User: Which surface of the YtkA-like domain-containing protein from Truepera radiovictrix is the site for this 70-residue minibinder?

Target: MLLLCAPLSACRPPEAASGAGSVQNPPGVRVSLELPNPPAVGPAEVLVYVLDGSEGVSEAQVTVTGNMTHAGMEPVIAEAQELEPGLYSVPDFDLNMAGDWLLTAEVTLPDGARASADRPISVPGG

Starting binder: QPLPDFSDPEAFRALIRAFEAEVERTGSPEFAFRYKLAKKREDVGPTEKQQRYLHIGYQAALADLRAAAQ

This is the structural model for those sequences.
Amino acid sequence: MLLLCAPLSACRPPEAASGAGSVQNPPGVRVSLELPNPPAVGPAEVLVYVLDGSEGVSEAQVTVTGNMTHAGMEPVIAEAQELEPGLYSVPDFDLNMAGDWLLTAEVTLPDGARASADRPISVPGG
Amino acid sequence: QPLPDFSDPEAFRALIRAFEAEVERTGSPEFAFRYKLAKKREDVGPTEKQQRYLHIGYQAALADLRAAAQ
Repeated sequence: MLLLCAPLSACRPPEAASGAGSVQNPPGVRVSLELPNPPAVGPAEVLVYVLDGSEGVSEAQVTVTGNMTHAGMEPVIAEAQELEPGLYSVPDFDLNMAGDWLLTAEVTLPDGARASADRPISVPGG
Repeated sequence: QPLPDFSDPEAFRALIRAFEAEVERTGSPEFAFRYKLAKKREDVGPTEKQQRYLHIGYQAALADLRAAAQ
């Protein structure tokens, strides 16, 4: 009587984390994205917060990438500029189509560590 | 929905208190950060640039309170 084959789920289970992709942030480091205005087709401001505990992290390198979930389009990519310690902005991120987008902030901290966050948004058609 | 005008001193102080209350209720580091930024200007009012991102904090606080009331 030989070993049974437990049917293994072939895929790795999804993480139910706070929207982080496959990268886990350093302990205490939080990244988040927000849009000050409702998204519409065209330029949109995207804000990125980079915190260590409650302290804003200065001098990080922050890149925002936007991908649409169903299109074969090239990603939209922009580098954010620091407005204040811990607060970064892309003032004119190009939401060039209506649809469902996933915005990803990828952050390199001053010590070289990496952090990221995702934010799904819907851009209404006109 | 029209956004509040945070150049009004009473509206700005109410927002700062809302951020503080969210910190006390949840321990949120994000609201602690928002509170610290706004508190620095409590007596003089927000800059024009700050008014833009203060509205994000306001909407976040409202959304958080609505979720807690469910």

Reply: The site is a patch of beta strands and adjoining loops. The target's Tyr49, Leu51 and Leu87 offer nonpolar surface, while its Arg30, Glu34, Glu45, Glu55 and Glu84 supply charge. Every structure and outcome here is computed, with nothing measured in an experiment. Each round is compared with the current lead, the best design so far.

User: What do K36M, L37F and R52Q do to the starting binder?

Reply: Predicted affinity falls, so the start remains the current lead. Neither design has a reliable pose on the target, so contacts cannot explain the difference.

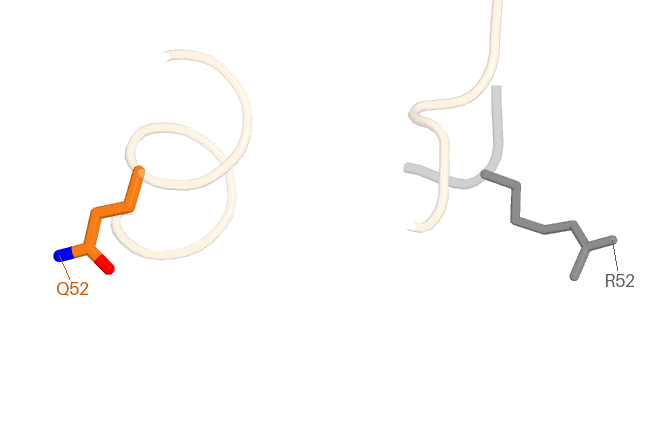
R52Q, with the old binder overlaid on the new pose, shows the old side chain in gray and the new in orange, with no target residue (blue in the close-ups) near enough to draw. These views use one predicted model apiece and draw its polar contacts as dashes; the text goes by what most predictions agree on, which may be fewer bonds.

User: What about R52K alone?

Reply: Predicted affinity is essentially unchanged, and the substitution is not kept. Lysine preserves the positive charge in the binder's third helix, and the pose stays uncertain.

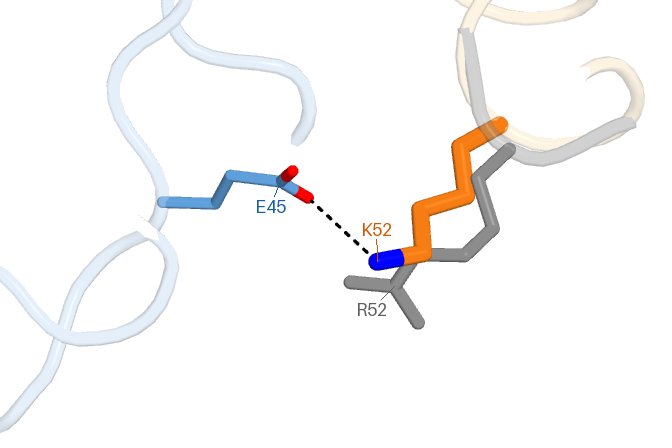
R52K is shown near target Glu45, with the old binder overlaid on the new pose.

User: And E30R with K49E?

Reply: The modelled interaction gets weaker, and both are dropped. They reverse charges in the second and third helices, but without a dependable pose neither can be tied to a target partner.

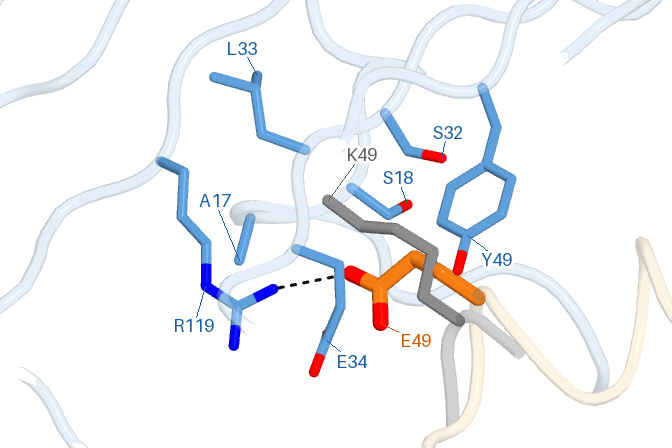
K49E appears with target Ser32, Glu34, Tyr49 and Arg119, the old binder overlaid on the new pose.

User: How do P29S and E30G fare?

Reply: This pair is expected to hurt, so the start stays. Serine and glycine could loosen the beginning of the second helix, though there is still no trustworthy pose to interpret.

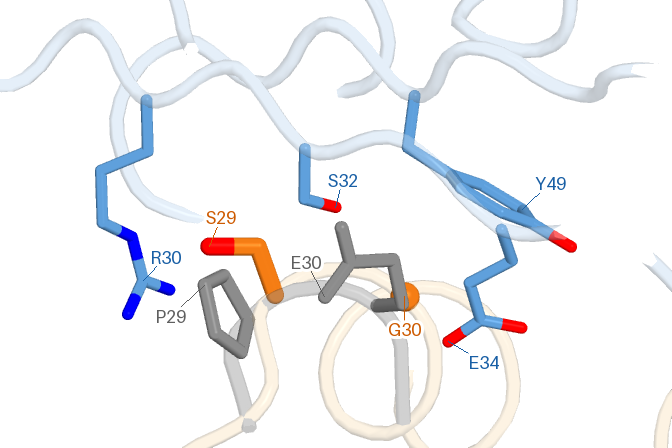
P29S and E30G appear with target Arg30, Ser32, Glu34 and Tyr49, the old binder overlaid on the new pose.

User: What happens with F33Y and I56M?

Reply: Predicted affinity rises sharply, and this becomes the current lead. A well-defined pose emerges. In the second helix, binder Tyr33 lies against target Tyr49, Leu51, Gly56 and Gly86 and hydrogen-bonds to the backbone of Pro85 and Leu87, which phenylalanine's side chain cannot do. In the third helix, binder Met56 rests on target Glu34, Leu35 and Pro36. Both plausibly anchor the binder, but this round cannot divide the credit.

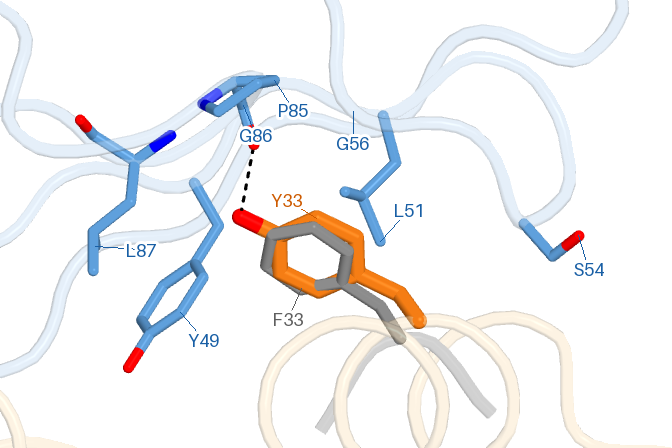
F33Y is shown among target Tyr49, Leu51, Pro85 and Leu87.

User: What follows from E30D and Y53F?

Reply: The modelled interface deteriorates badly, and neither is kept. In the current lead, binder Glu30 forms a salt bridge with target Arg30, while binder Tyr53 hydrogen-bonds to target Glu84 and sits against it and Leu87. The variant has no clear pose. A shorter acid and a missing hydroxyl might each break a polar link.

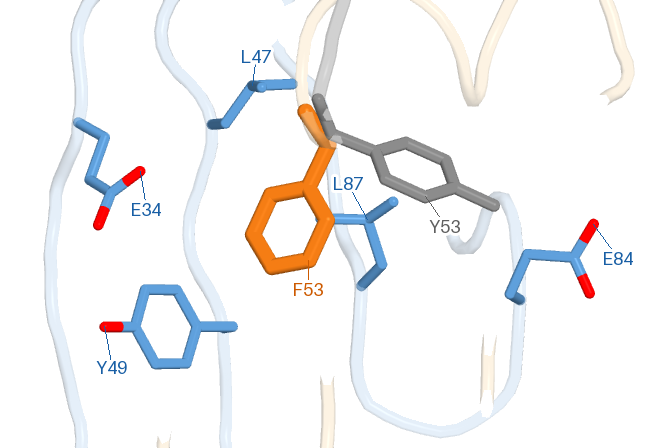
Y53F is shown with target Tyr49, Glu84 and Leu87.

User: How about A32S and L37E?

Reply: Predicted affinity decreases steeply, so the current lead stands. Binder Ala32 grazes target Ser54 and binder Leu37 leans on target Glu84, whereas the variant cannot be placed reliably. A glutamate beside Glu84 would probably be repelled, although its effect is not separated from the serine's.

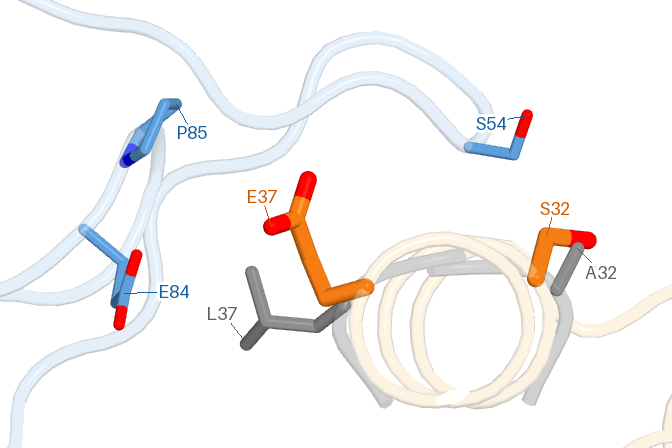
L37E and A32S, overlaid on the earlier pose, appear with target Ser54, Glu84 and Pro85.

User: What do A32L, V44T and K49Q do?

Reply: The modelled interaction gets stronger, and all three join the current lead. Binder Leu32 settles against target Ser54, which alanine only brushes. Binder Gln49 just reaches target Leu83, where lysine has no stable partner, and position 44 makes no lasting contact either way. Elsewhere, binder Tyr33 gains contact with target Ser54, binder Arg34 meets target Tyr49, and binder Arg41 forms a salt bridge with target Glu84. Fuller packing may explain the gain, but no substitution is isolated.

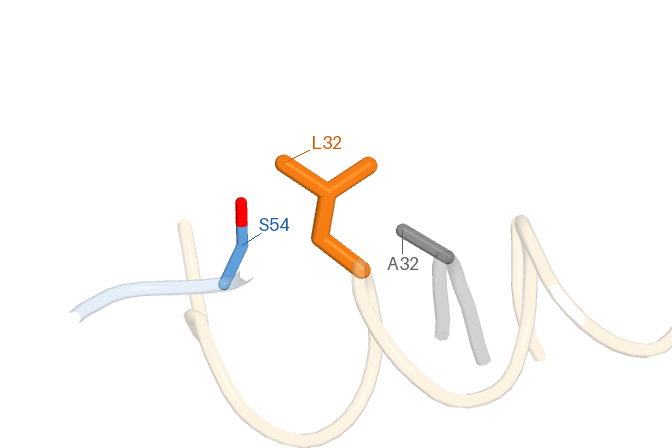
A32L is shown beside target Ser54.

User: And M56H by itself?

Reply: Predicted affinity falls a long way, so Met56 stays. Histidine keeps contact with target Glu34 but loses Leu35 and Pro36. A flexible, nonpolar methionine probably follows this stretch better than a rigid, polar ring.

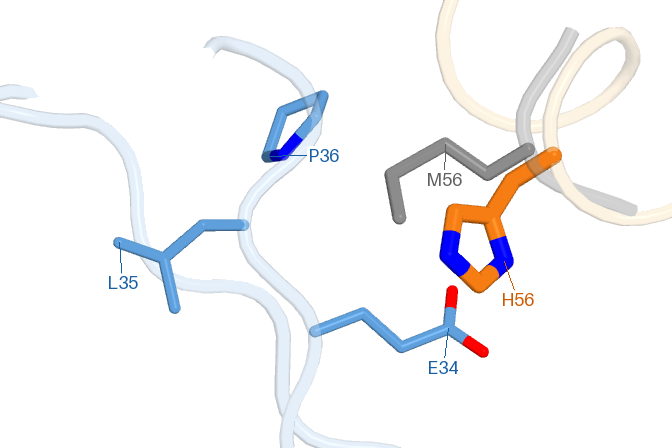
M56H is shown with target Glu34, Leu35 and Pro36.

User: What does R41L do?

Reply: Predicted affinity increases, and Leu41 is carried forward. The salt bridge to target Glu84 gives way to a glancing contact, and the pose shifts. That local change does not explain the gain, though the new seating might. A modelled salt bridge is evidently not always worth preserving.

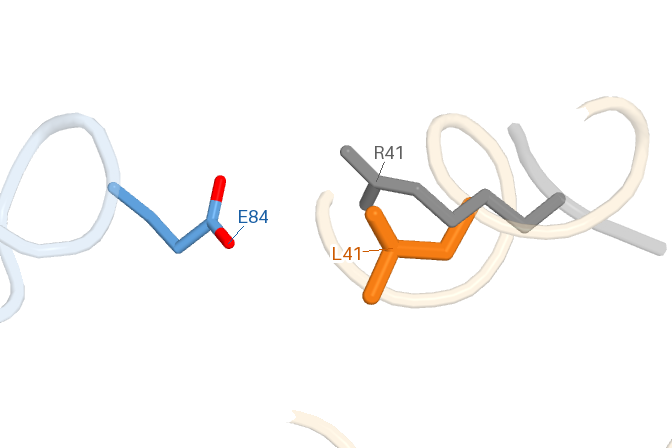
R41L is shown beside target Glu84.

User: What about Y33W with Q49V?

Reply: They are expected to hurt greatly and are discarded. In the current lead, binder Tyr33 nestles among target Tyr49, Leu51 and the nearby loops, bonding to the Pro85 backbone, while binder Gln49 now rests on target Leu83. The variant lacks a settled pose. Tryptophan may be too bulky and has no hydroxyl, but valine could contribute too.

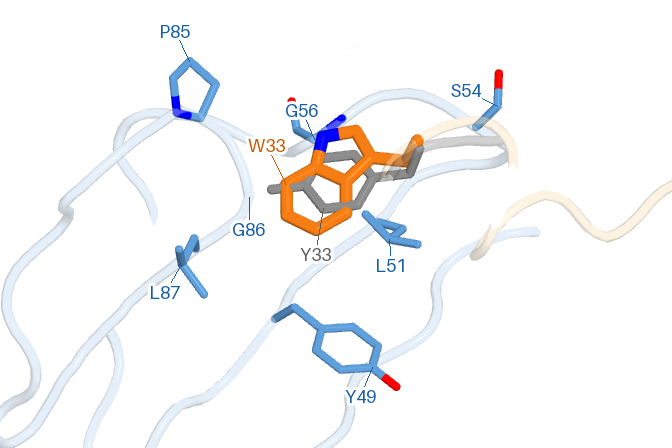
Y33W is shown among target Tyr49, Leu51, Ser54 and Pro85.

User: How do E30I, L41K and Q49R turn out?

Reply: The modelled interaction gets weaker, leaving the current lead in place. Binder Ile30 still touches target Leu51 but cannot pair with Arg30, binder Arg49 only skims target Leu83, and binder Arg34 loses its hydrogen bond and packing with target Tyr49. Binder Lys41 restores a salt bridge to target Glu84, which apparently does not offset those losses.

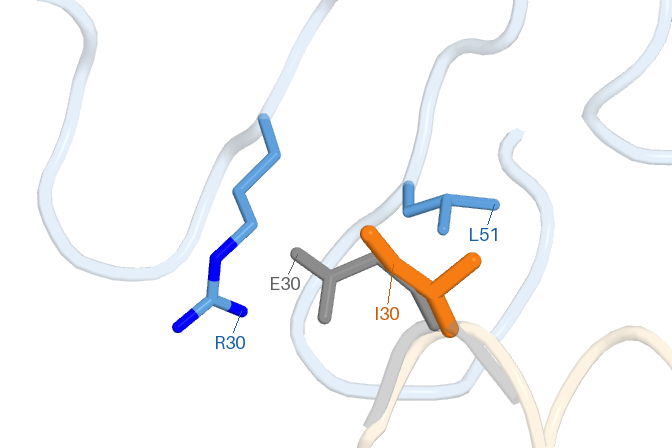
E30I is shown with target Arg30 and Leu51.

User: And L32Q, Y33F and G57L?

Reply: Predicted affinity decreases sharply, and none is kept. Binder Gln32 adds a hydrogen bond to target Ser54, and binder Leu57 reaches target Tyr49 and Leu87, unlike glycine. Binder Phe33 still packs well but loses the bond to target Pro85. The pose shifts: binder Pro29 leaves target Gly53 and Ser54 for Arg30, binder Glu30 gains target Ser32 and Tyr49, and binder Arg34 stops packing against that tyrosine. The missing hydroxyl or the added bulk at 57 may be responsible, so new contacts alone are a poor guide.

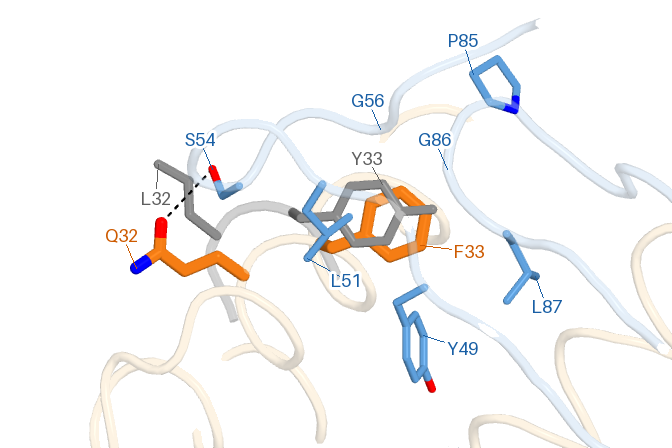
Y33F and L32Q are shown with target Tyr49, Leu51, Ser54 and Pro85.

User: What comes of K36L and Q50N?

Reply: The modelled interface deteriorates severely, so both are dropped. Binder Lys36 hydrogen-bonds to the side chain and backbone of target Ser54 and pairs with Glu55, while binder Gln50 hydrogen-bonds to target Glu84. Leucine cannot make those polar links and asparagine may fall short, which could explain the variant's uncertain placement.

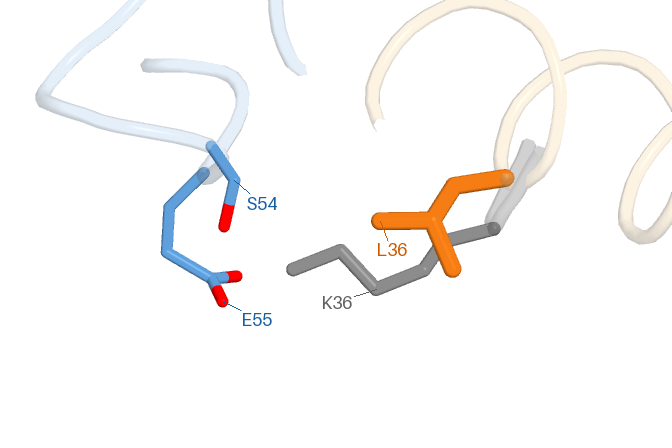
K36L, overlaid on the earlier pose, appears with target Ser54 and Glu55.

User: What about L41F and R52E?

Reply: Predicted affinity falls heavily, and the current lead holds. Binder Leu41 only brushes target Glu84, but binder Arg52 forms a salt bridge with target Glu45. The variant has no reliable pose, possibly because two acids would face each other, though the larger phenylalanine may also matter.

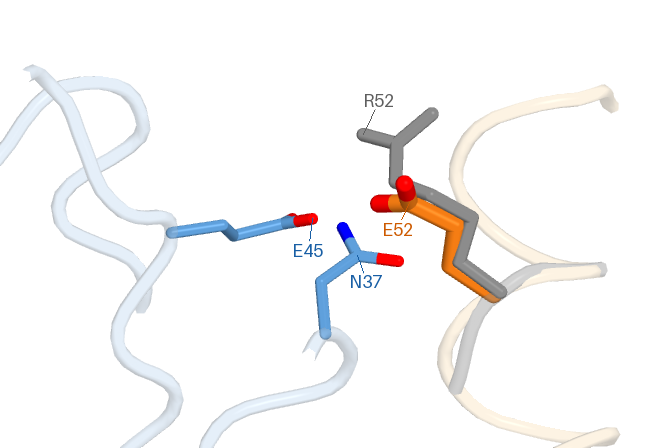
R52E, overlaid on the earlier pose, appears with target Asn37 and Glu45.

User: How do E30Y and Y33A fare?

Reply: The modelled interaction gets far weaker, and neither is retained. Binder position 30 loses the charge that pairs with target Arg30, and position 33 loses the ring lying against target Tyr49 and Leu51. Either loss could account for the absence of a clear pose.

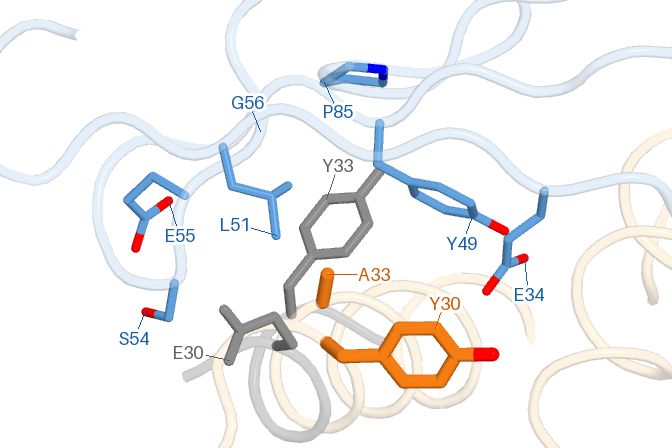
Y33A and E30Y, overlaid on the earlier pose, appear with target Tyr49, Leu51, Ser54 and Pro85.

User: And Y33Q, L37Y and Q49K?

Reply: Together they are expected to hurt a great deal, so the current lead stays. Glutamine can hydrogen-bond but lacks the broad face that binder Tyr33 presents to the target. The other substitutions replace side chains resting on target Glu84 and Leu83. With no dependable pose for the variant, the cause is unresolved.

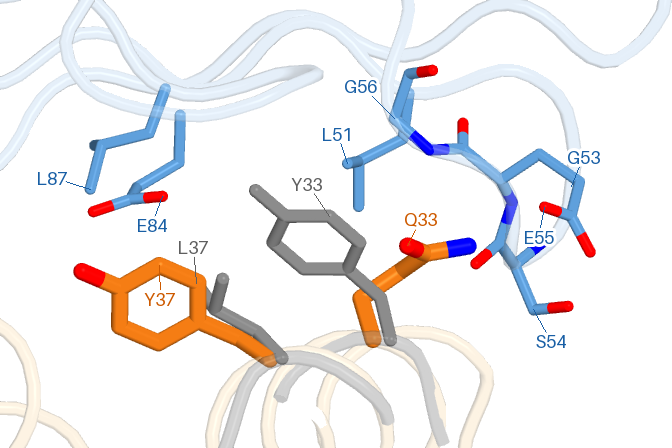
Y33Q and L37Y, overlaid on the earlier pose, appear with target Leu51, Ser54, Glu84 and Leu87.

User: What happens with L32M and R52Q?

Reply: Predicted affinity decreases greatly, and both are set aside. Methionine replaces the leucine against target Ser54, neutral glutamine cannot keep the salt bridge to target Glu45, and the pose becomes uncertain. As with R52E, this suggests that positive charge matters at binder position 52, without isolating it.

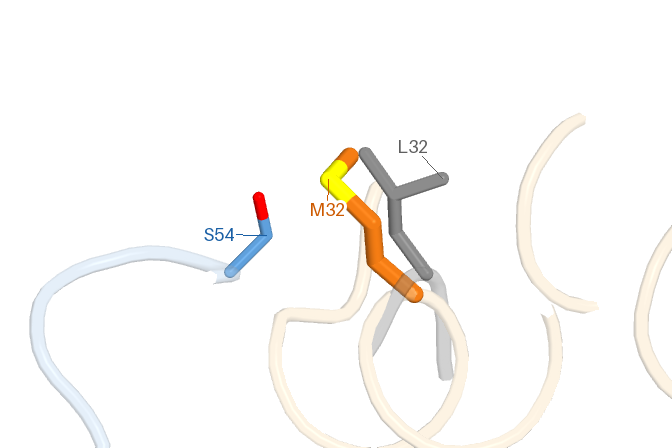
L32M, overlaid on the earlier pose, appears beside target Ser54.

User: What do K36H, L41F and M56L do?

Reply: The modelled interface deteriorates sharply, and none is adopted. Binder His36 loses lysine's hold on target Ser54 and Glu55, and binder Leu56 keeps target Pro36 but loses Glu34 and Leu35. Binder Phe41 sits more fully against target Glu84. The lost contacts suggest that reach matters at both 36 and 56.

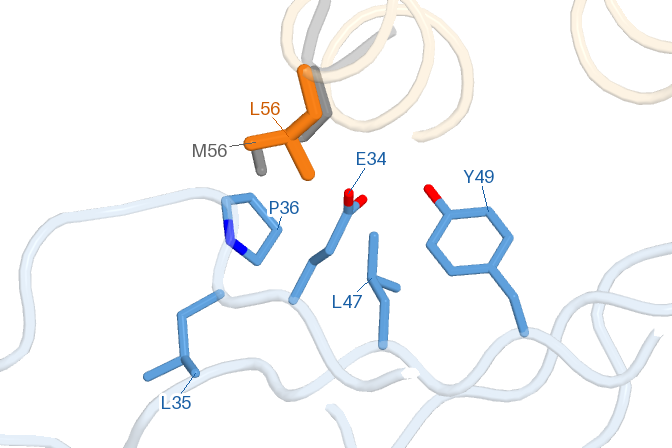
M56L is shown with target Glu34, Leu35, Pro36, Leu47 and Tyr49.

User: Which design is best overall, and what does this target want from a binder?

Reply: The best carries A32L, F33Y, R41L, V44T, K49Q and I56M. Its predicted affinity is far above the start's, and its interface is modelled with confidence.

Final binder: QPLPDFSDPEAFRALIRAFEAEVERTGSPEFLYRYKLAKKLEDTGPTEQQQRYLHMGYQAALADLRAAAQ

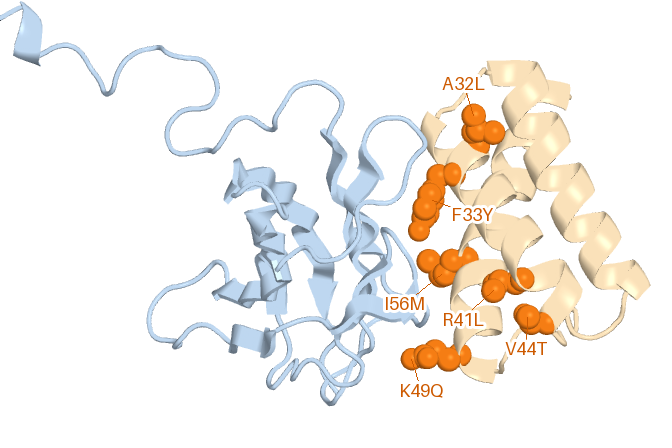
The final complex shows the target in pale blue and the binder in pale orange, with side chains that differ from the start as orange spheres.

The predictions favor an interface carried by the binder's second and third helices. At 33 they favor tyrosine, with its ring against target Tyr49 and Leu51 and its hydroxyl available to the Pro85 backbone. At 56 they favor a long, flexible methionine spanning target Glu34 to Pro36, where histidine alone causes a large predicted loss. Binder Leu32, Leu37 and Gln49 add packing against target Ser54, Glu84 and Leu83, respectively.

Around these, the predictions favor polar side chains with matching charge and enough length. Binder Glu30 pairs with target Arg30, binder Lys36 with target Ser54 and Glu55, and binder Arg52 with target Glu45, while binder Gln50 and Tyr53 hydrogen-bond to target Glu84. Support for these comes from combined substitutions, so their individual weights are uncertain. Binder Arg34 also pairs with target Glu34 but is never varied.

The predictions argue against replacing binder Tyr33 or Met56, shortening or neutralizing those polar partners, or placing acids opposite target Glu45 and Glu84. They do not reward every charge pair, however: at binder position 41 they favor leucine over a salt-bridging arginine.